A glutamate on the face of a helix marks this binding site, with other acidic side chains on one side and a nonpolar patch of methionine and leucine on the other. It belongs to our target, a barstar (barnase inhibitor) domain-containing protein from Corynebacterium durum.

Target sequence: MVAGRRYARGVKRTYMVDGIIMTEYTINLSAVRTAPGFLQLMSKELSFPGYFGGTFDAFEECFRDLAWLSDEHIVIHIRGLDSVAARNPMLAASIKESILFCADYWRSTKQIERDVQIELATETQ

Starting minibinder, 73 residues: GRPMTEEEKRALLEGYFERFKAEIRRMKAAGATKEELYRYAFAAMLKVYYSYPDLTEDEVGAVLLRLMEVVEE

Co-folded model of the target and the binder:
Amino acid sequence: MVAGRRYARGVKRTYMVDGIIMTEYTINLSAVRTAPGFLQLMSKELSFPGYFGGTFDAFEECFRDLAWLSDEHIVIHIRGLDSVAARNPMLAASIKESILFCADYWRSTKQIERDVQIELATETQ
Amino acid sequence: GRPMTEEEKRALLEGYFERFKAEIRRMKAAGATKEELYRYAFAAMLKVYYSYPDLTEDEVGAVLLRLMEVVEE
């Protein structure tokens, strides 16, 4: 019996665009209050392997790998960072730095055969 | 774990410096305010400090000062 608890905010969808199968993850950070909470959420939403050490360095290694996700074309939408920033600006800045570092990696490494796009929702600064 | 040698610390910190410097320059080009740039530099180095127990406040602070110079360029 579920007693009013909200469901996990992650959503996974598979769809087709111009004959290409796309896998889309939507991850909502709005409830994140701590660095361990962020790392655990990302690990769960993207099925990080059991050796994941729970640090930002380990997160960045996993987030730049994603080989356990078998899909060729992956879009990862990350939302809710503005809610984190309202409560803890330094935590939000740390999270943003790691996400954008990984997003830049995927954007820059054009010789990798996988197509991973990481999109962080735009915030008013 | 085993403590890092001084050479390993130096390589680690130089790698982080280059990464964070590049991002500060991108943020500047995108119109980031000085307050945003300093916040980024502090948040970035705070993560490094807490990720590596072998690093001292002085070692992290030295890199932070170098990043602050990049902010002021």

All structures and outcomes here are computed rather than measured, with each replacement judged by how a model rates the predicted interface.

That glutamate is the target's Glu97. At the start, the binder's Arg19 in helix 1 and Lys47 in helix 2 form salt bridges with it and with the target's Glu60. Each design is compared with the reference, the best so far.

What happens if we change the binder's Arg10 to Lys in helix 1, with Phe42 to Leu and Ala44 to Leu in helix 2? This is predicted to improve binding, and it becomes the reference. Leu42 rests against the target's Met90, which phenylalanine only grazes, and Leu44 reaches Glu97, where alanine has no lasting contact. Position 10 stays off the interface. The added packing may outweigh the loss of binder Arg26's salt bridge to target Asp104 and binder Ala43's contact with target Ala93, though no single replacement can take the credit.

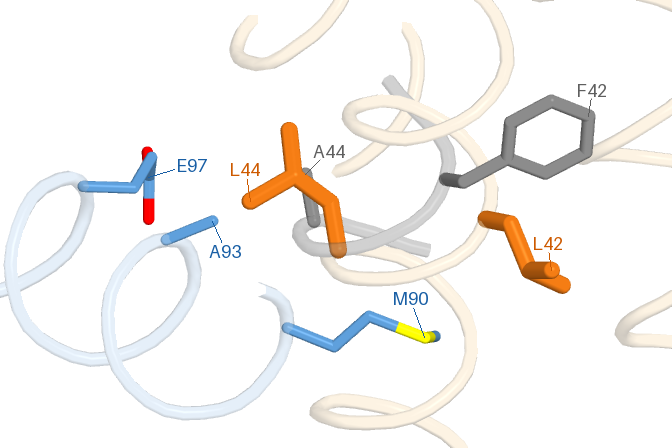
Ala44 to Leu and Phe42 to Leu beside Met90, Ala93 and Glu97, with old side chains gray, new ones orange and target residues blue. The close-ups each come from a single predicted structure, whose polar contacts are dashed; a bond that most other predictions lack is treated as absent in the text.

What about Arg19 to Asn alone? It is predicted to weaken binding sharply. Arginine pairs with the target's Glu60 and Glu97 and lies against Phe101; with asparagine, the model cannot place the binder reliably. A short, neutral amide probably lacks the reach and charge to serve those glutamates.

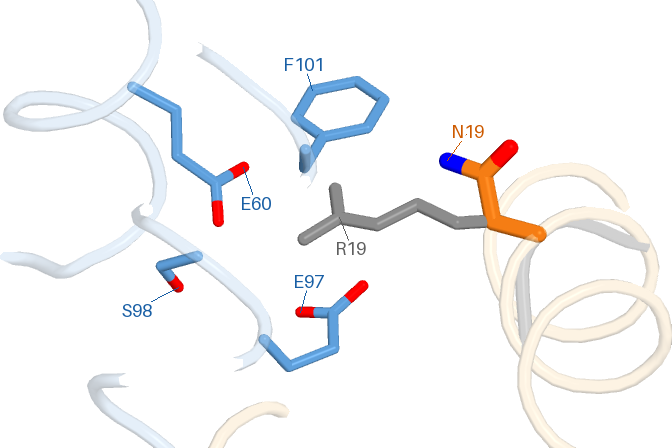
Arg19 to Asn, laid onto the reference pose, near target Glu60, Glu97 and Phe101.

Suppose we change Ala11 to Glu in helix 1, Leu44 to Ala, and Met68 to Asp in helix 3? The design comes out behind in the prediction. Position 44 lets go of the target's Glu97, although the binder's Tyr40 regains a hydrogen bond to it and Ala43 again meets target Ala93. Positions 11 and 68 have no stable target contact before or after. Lost packing is a plausible cause, but aspartate could also unsettle helix 3.

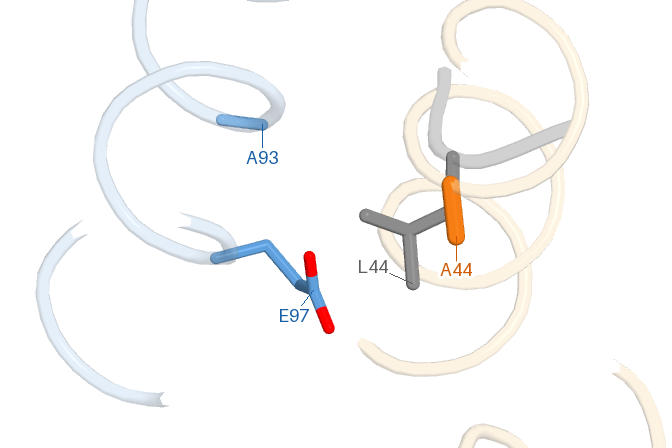
Leu44 to Ala beside target Ala93 and Glu97.

How do Arg19 to His, Ala43 to His and Lys47 to Tyr fare together? The design is far less likely to bind, by the model, and has no dependable pose. In the reference, Ala43 touches the target's Met90 and hydrogen-bonds through its backbone to Ser94. Lys47 lies along the target's Phe56 and Ser94, pairs with Glu97 and hydrogen-bonds to Ser98. Removing its charge along with Arg19's probably suits this acidic surface poorly.

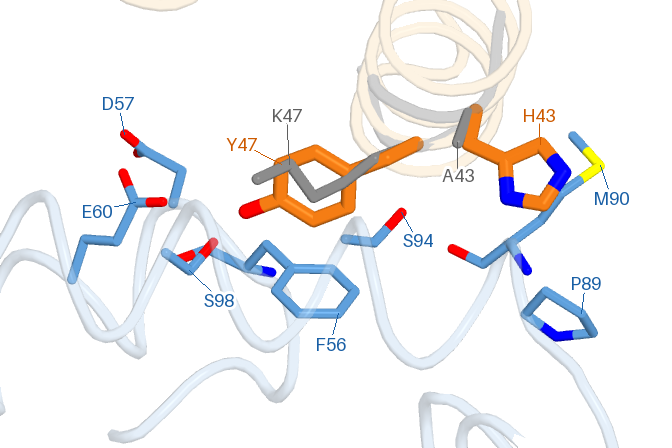
Lys47 to Tyr and Ala43 to His, laid onto the reference pose, near target Phe56, Glu60, Met90 and Ser94.

And Lys10 to Arg, with Leu44 to Ala and Met68 to Asp? This is predicted to impair binding. Again position 44 loses the target's Glu97 while Ala43 recovers target Ala93, and positions 10 and 68 stay clear. The repeated result points toward the shared replacements at 44 and 68, without separating them.

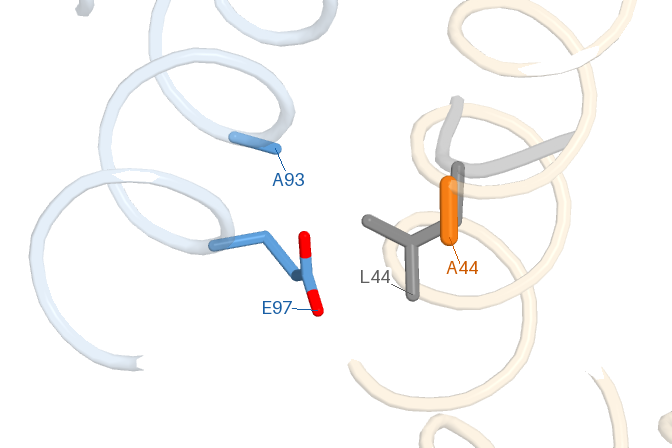
Leu44 to Ala, with the target's Ala93 and Glu97.

What follows from Arg19 to Val, Ala43 to Asn and, also in helix 2, Leu46 to Phe? The design falls far behind in the prediction. The original residues at 43 and 46 both touch the target's Met90, but the new placement is too uncertain to read. Valine cannot supply arginine's salt bridges, which may be explanation enough.

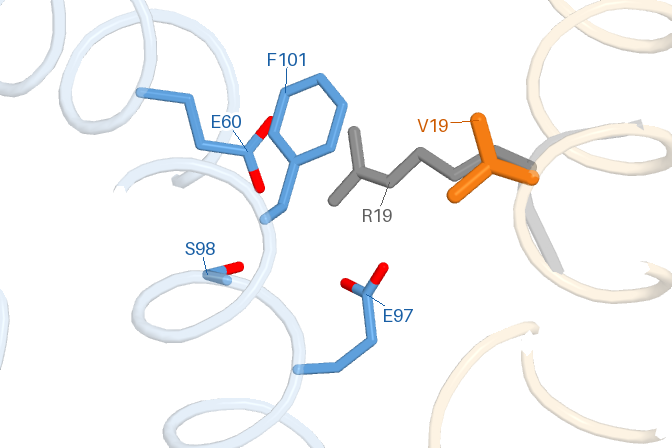
Arg19 to Val, overlaid on the reference pose, near target Glu60, Glu97 and Phe101.

What if we change Ala43 to Leu and Lys47 to Val? Predicted binding weakens greatly, and no clear pose emerges. Ala43 sits by the target's Met90 and Ser94, but the likelier cost is at 47, where valine can neither pair with target Glu97 nor offer a side-chain hydrogen bond to Ser98.

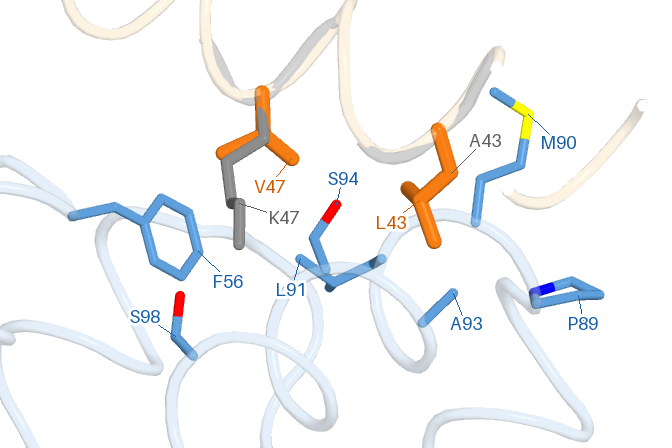
Lys47 to Val and Ala43 to Leu, overlaid on the reference pose, near target Phe56, Met90, Ser94 and Ser98.

How about Tyr40 to Arg in helix 2, with Tyr52 to Ala in the following loop? The pair is predicted to impair binding severely. In the reference, Tyr40 covers the target's Ala93 and Glu97, while Tyr52 touches and hydrogen-bonds to target Asp57. Without these rings the model finds no convincing arrangement, perhaps for lack of their packing.

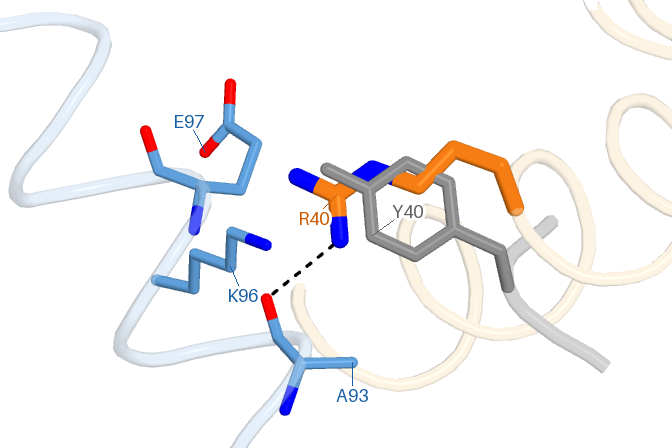
Tyr40 to Arg beside target Ala93, Lys96 and Glu97.

What does Phe20 to His do in helix 1? It makes the design much less likely to bind, by the model. Phenylalanine presses against the target's Glu97, whereas histidine leaves the docking unresolved. This lone replacement suggests that the position needs the larger, nonpolar ring, even beside an acid.

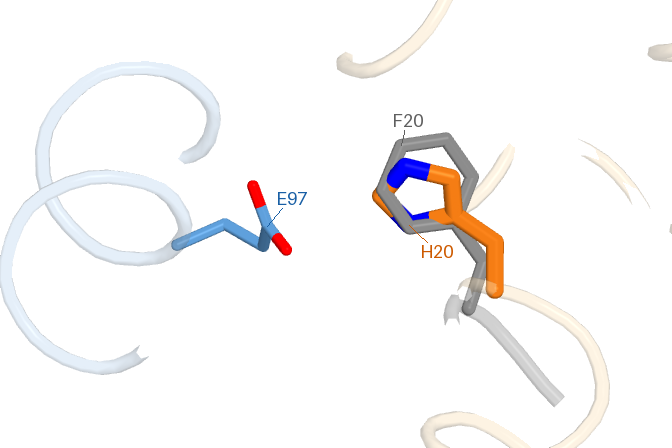
Phe20 to His beside target Glu97.

Where do Ala43 to Glu, Leu44 to Asn and Ser51 to Glu, all in helix 2, leave us? Far behind in the prediction, with no trustworthy pose. The old side chains at 43 and 44 meet the target's Met90 and Glu97, and Ser51 brushes its Thr55 and Phe56. The acidic site may repel the added glutamates, and asparagine gives up leucine's nonpolar surface.

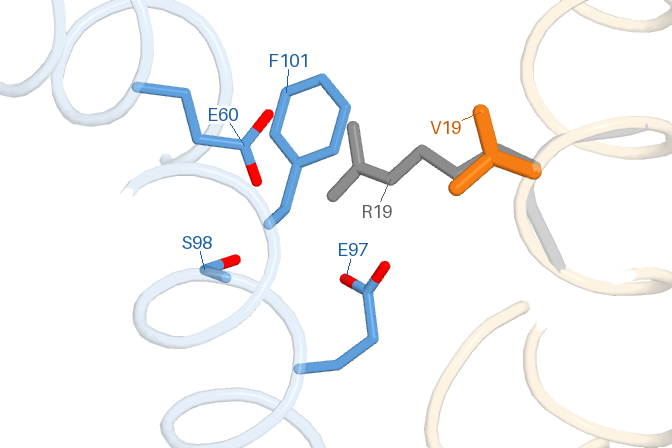
Arg19 to Val, set on the reference pose, near target Glu60, Glu97 and Phe101.

That valine at position 19 belongs to the design tried just before the three helix 2 replacements: how does Arg19 to Val fare with Tyr52 to Phe, against the same reference? It is predicted to weaken binding greatly, and its placement is uncertain. Valine lacks the charge for the target's Glu60 and Glu97, and phenylalanine lacks the hydroxyl for its Asp57. Either loss may contribute.

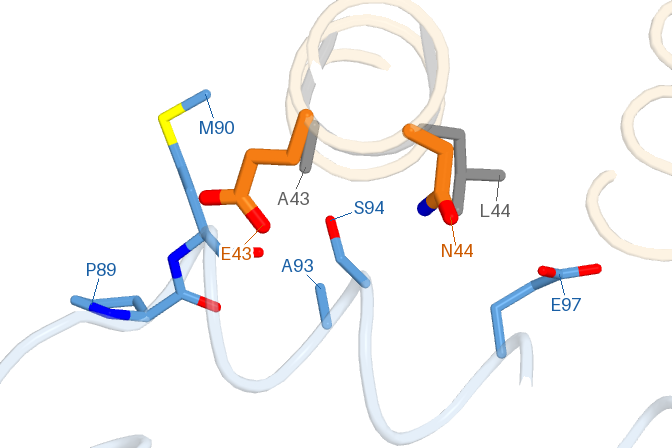
Ala43 to Glu and Leu44 to Asn, set on the reference pose, near target Met90, Ser94 and Glu97.

What of Arg19 to Met with Arg26 to Lys, both in helix 1? Binding becomes far less likely, by the model, which settles on no pose. Arg26 has no lasting target contact in the reference, so suspicion falls on position 19. Methionine is long, but cannot form salt bridges with the target's glutamates.

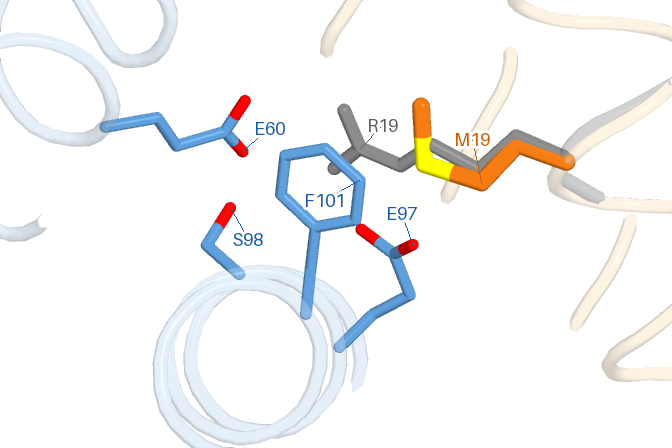
Arg19 to Met, placed on the reference pose, near target Glu60, Glu97 and Phe101.

Suppose we combine Arg19 to Lys, Leu42 to Val and Tyr52 to Ile? This is predicted to impair binding heavily, leaving no reliable contacts to inspect. Lysine keeps the charge facing the target's Glu60 and Glu97, yet that does not suffice here. Arginine's shape may matter, as may Leu42's contact with target Met90 or Tyr52's hydrogen bond to target Asp57.

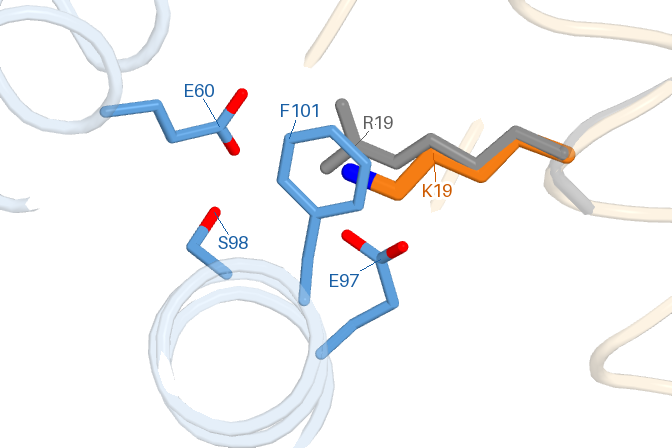
Arg19 to Lys, placed on the reference pose, near target Glu60, Glu97 and Phe101.

What happens with Glu23 to Asp in helix 1 and Tyr40 to Phe? The design comes out far ahead in the prediction and becomes the reference. Position 23 has no steady partner on the target either way. The ring at 40 stays on the target's Glu97 but leaves Ala93, and binder Lys47 loses its hydrogen bond to target Ser98. These contacts do not explain the gain.

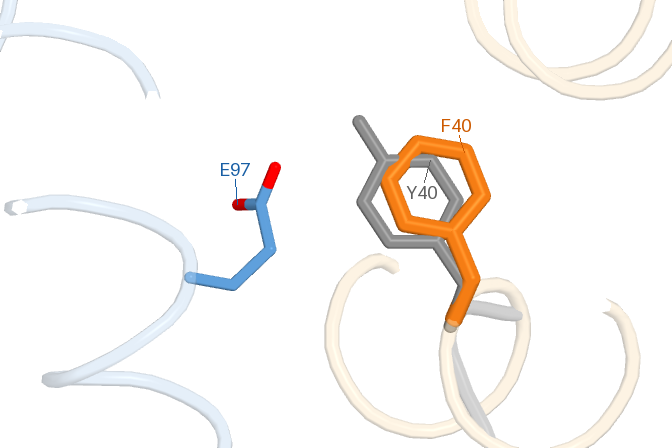
Tyr40 to Phe beside target Glu97, with the old binder laid onto the new pose.

How do Leu42 to Gln and Lys47 to Thr compare? They are predicted to weaken binding markedly, with no secure placement. In this reference Leu42 only skims the target's Met90, whereas Lys47 bridges its Glu60 and Glu97 and lies on Phe56 and Ser94. Short, uncharged threonine is therefore the likelier cause.

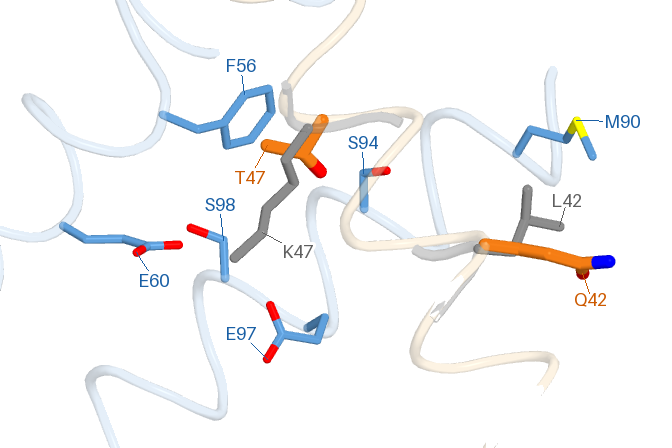
Lys47 to Thr and Leu42 to Gln, laid onto the reference pose, near target Phe56, Glu60, Met90 and Glu97.

And Ala43 to Ile with Met68 to Tyr? The pair is predicted to strengthen binding, and both are carried forward. Isoleucine gives up alanine's backbone hydrogen bond to the target's Ser94, but keeps contact with Glu97 and adds Ala93. Binder Lys47 regains target Ser98, while position 68 remains off the interface. Position 43 can evidently hold more bulk here, so earlier designs that enlarge it may suffer from their other replacements, or from side-chain shape or polarity.

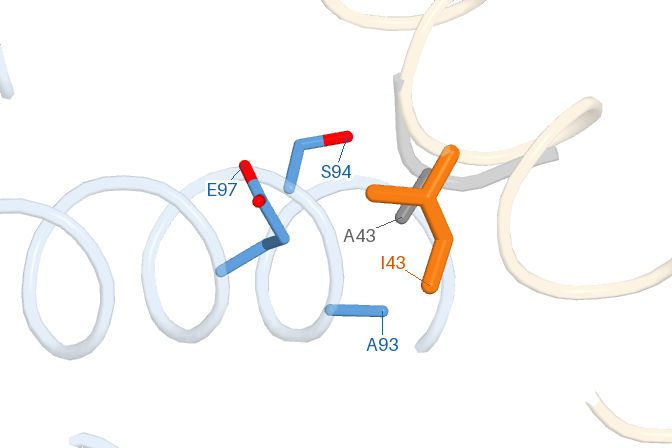
Ala43 to Ile beside target Ala93, Ser94 and Glu97.

What does Leu46 to Tyr do alone? The design is more likely to bind, by the model, and becomes the reference. Both side chains lie against the target's Met90, and now the binder's Leu42 settles on it too. An aromatic ring may enclose the methionine more snugly.

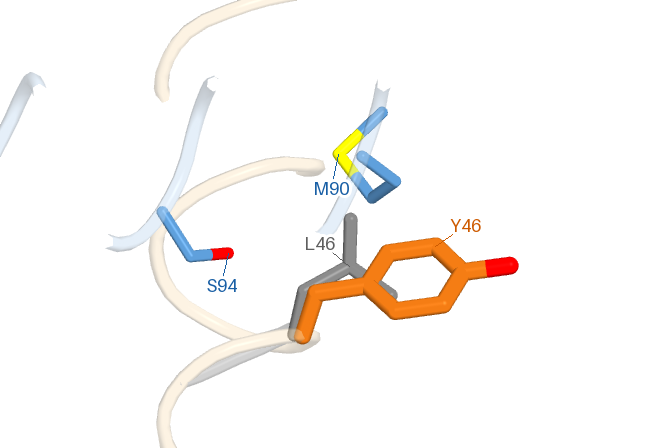
Leu46 to Tyr beside target Met90 and Ser94.

What if we change Arg19 to Gln, Tyr46 to Thr and Lys47 to Arg? The design lands far behind in the prediction. Arg19, by now paired with the target's Asp57, gives way to a glutamine with no stable contact. Thr46 still touches target Met90. Arg47 keeps lysine's contacts with the target's Phe56, Glu60, Ser94 and Ser98, but loses the salt bridge to Glu97. The binder's Tyr50 also loses its hydrogen bond to the backbone of target Leu91. These losses probably add up.

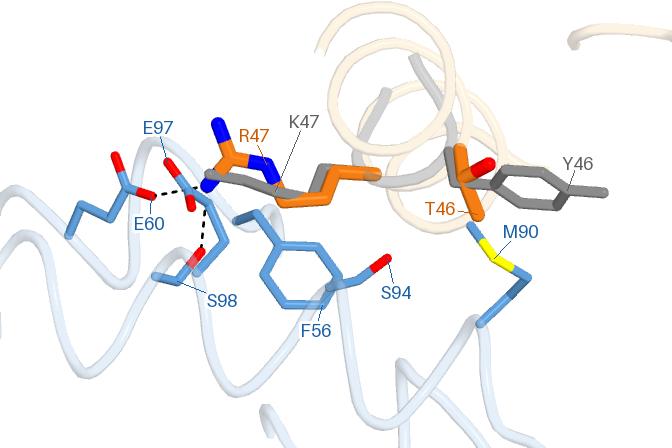
Lys47 to Arg and Tyr46 to Thr near target Phe56, Glu60, Met90 and Glu97.

The best design, far ahead of the start in the prediction, thus carries Arg10 to Lys, Glu23 to Asp, Tyr40 to Phe, Phe42 to Leu, Ala43 to Ile, Ala44 to Leu, Leu46 to Tyr and Met68 to Tyr. Its interface is modelled with confidence.

Final sequence: GRPMTEEEKKALLEGYFERFKADIRRMKAAGATKEELYRFALILMYKVYYSYPDLTEDEVGAVLLRLYEVVEE

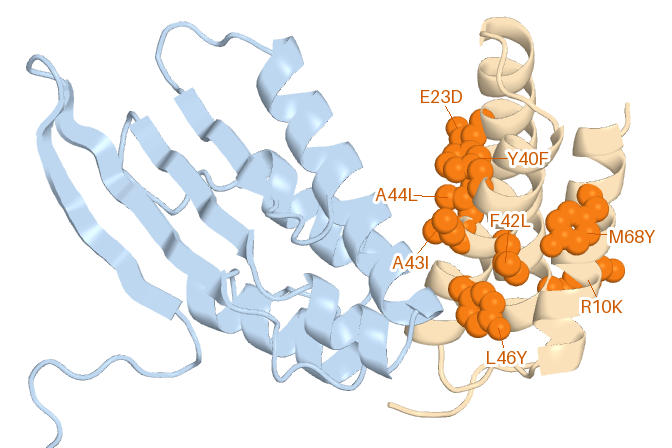
The final complex, with the target pale blue, the binder pale orange and side chains that differ from the start as orange spheres.

So what does this target want? The predictions favor long, positive side chains facing its acids: Arg19 toward the target's Asp57 or nearby glutamates, and Lys47 between its Glu60 and Glu97. Around them they favor nonpolar packing, with Phe40 and Ile43 on target Glu97, Leu42 and Tyr46 on target Met90, and Phe20 and Leu44 retained. In the final model, binder Tyr16 hydrogen-bonds to target Asp57, Tyr50 nestles among the target's Ala35, Phe56, Leu91 and Ser94, and Ser51 and Tyr52 meet target Thr55, though none of these is tested alone. The predictions argue against replacing Arg19 or Lys47, against histidine at 20 and, less certainly, against trimming Leu44 or adding acidic side chains to the binding face or position 68.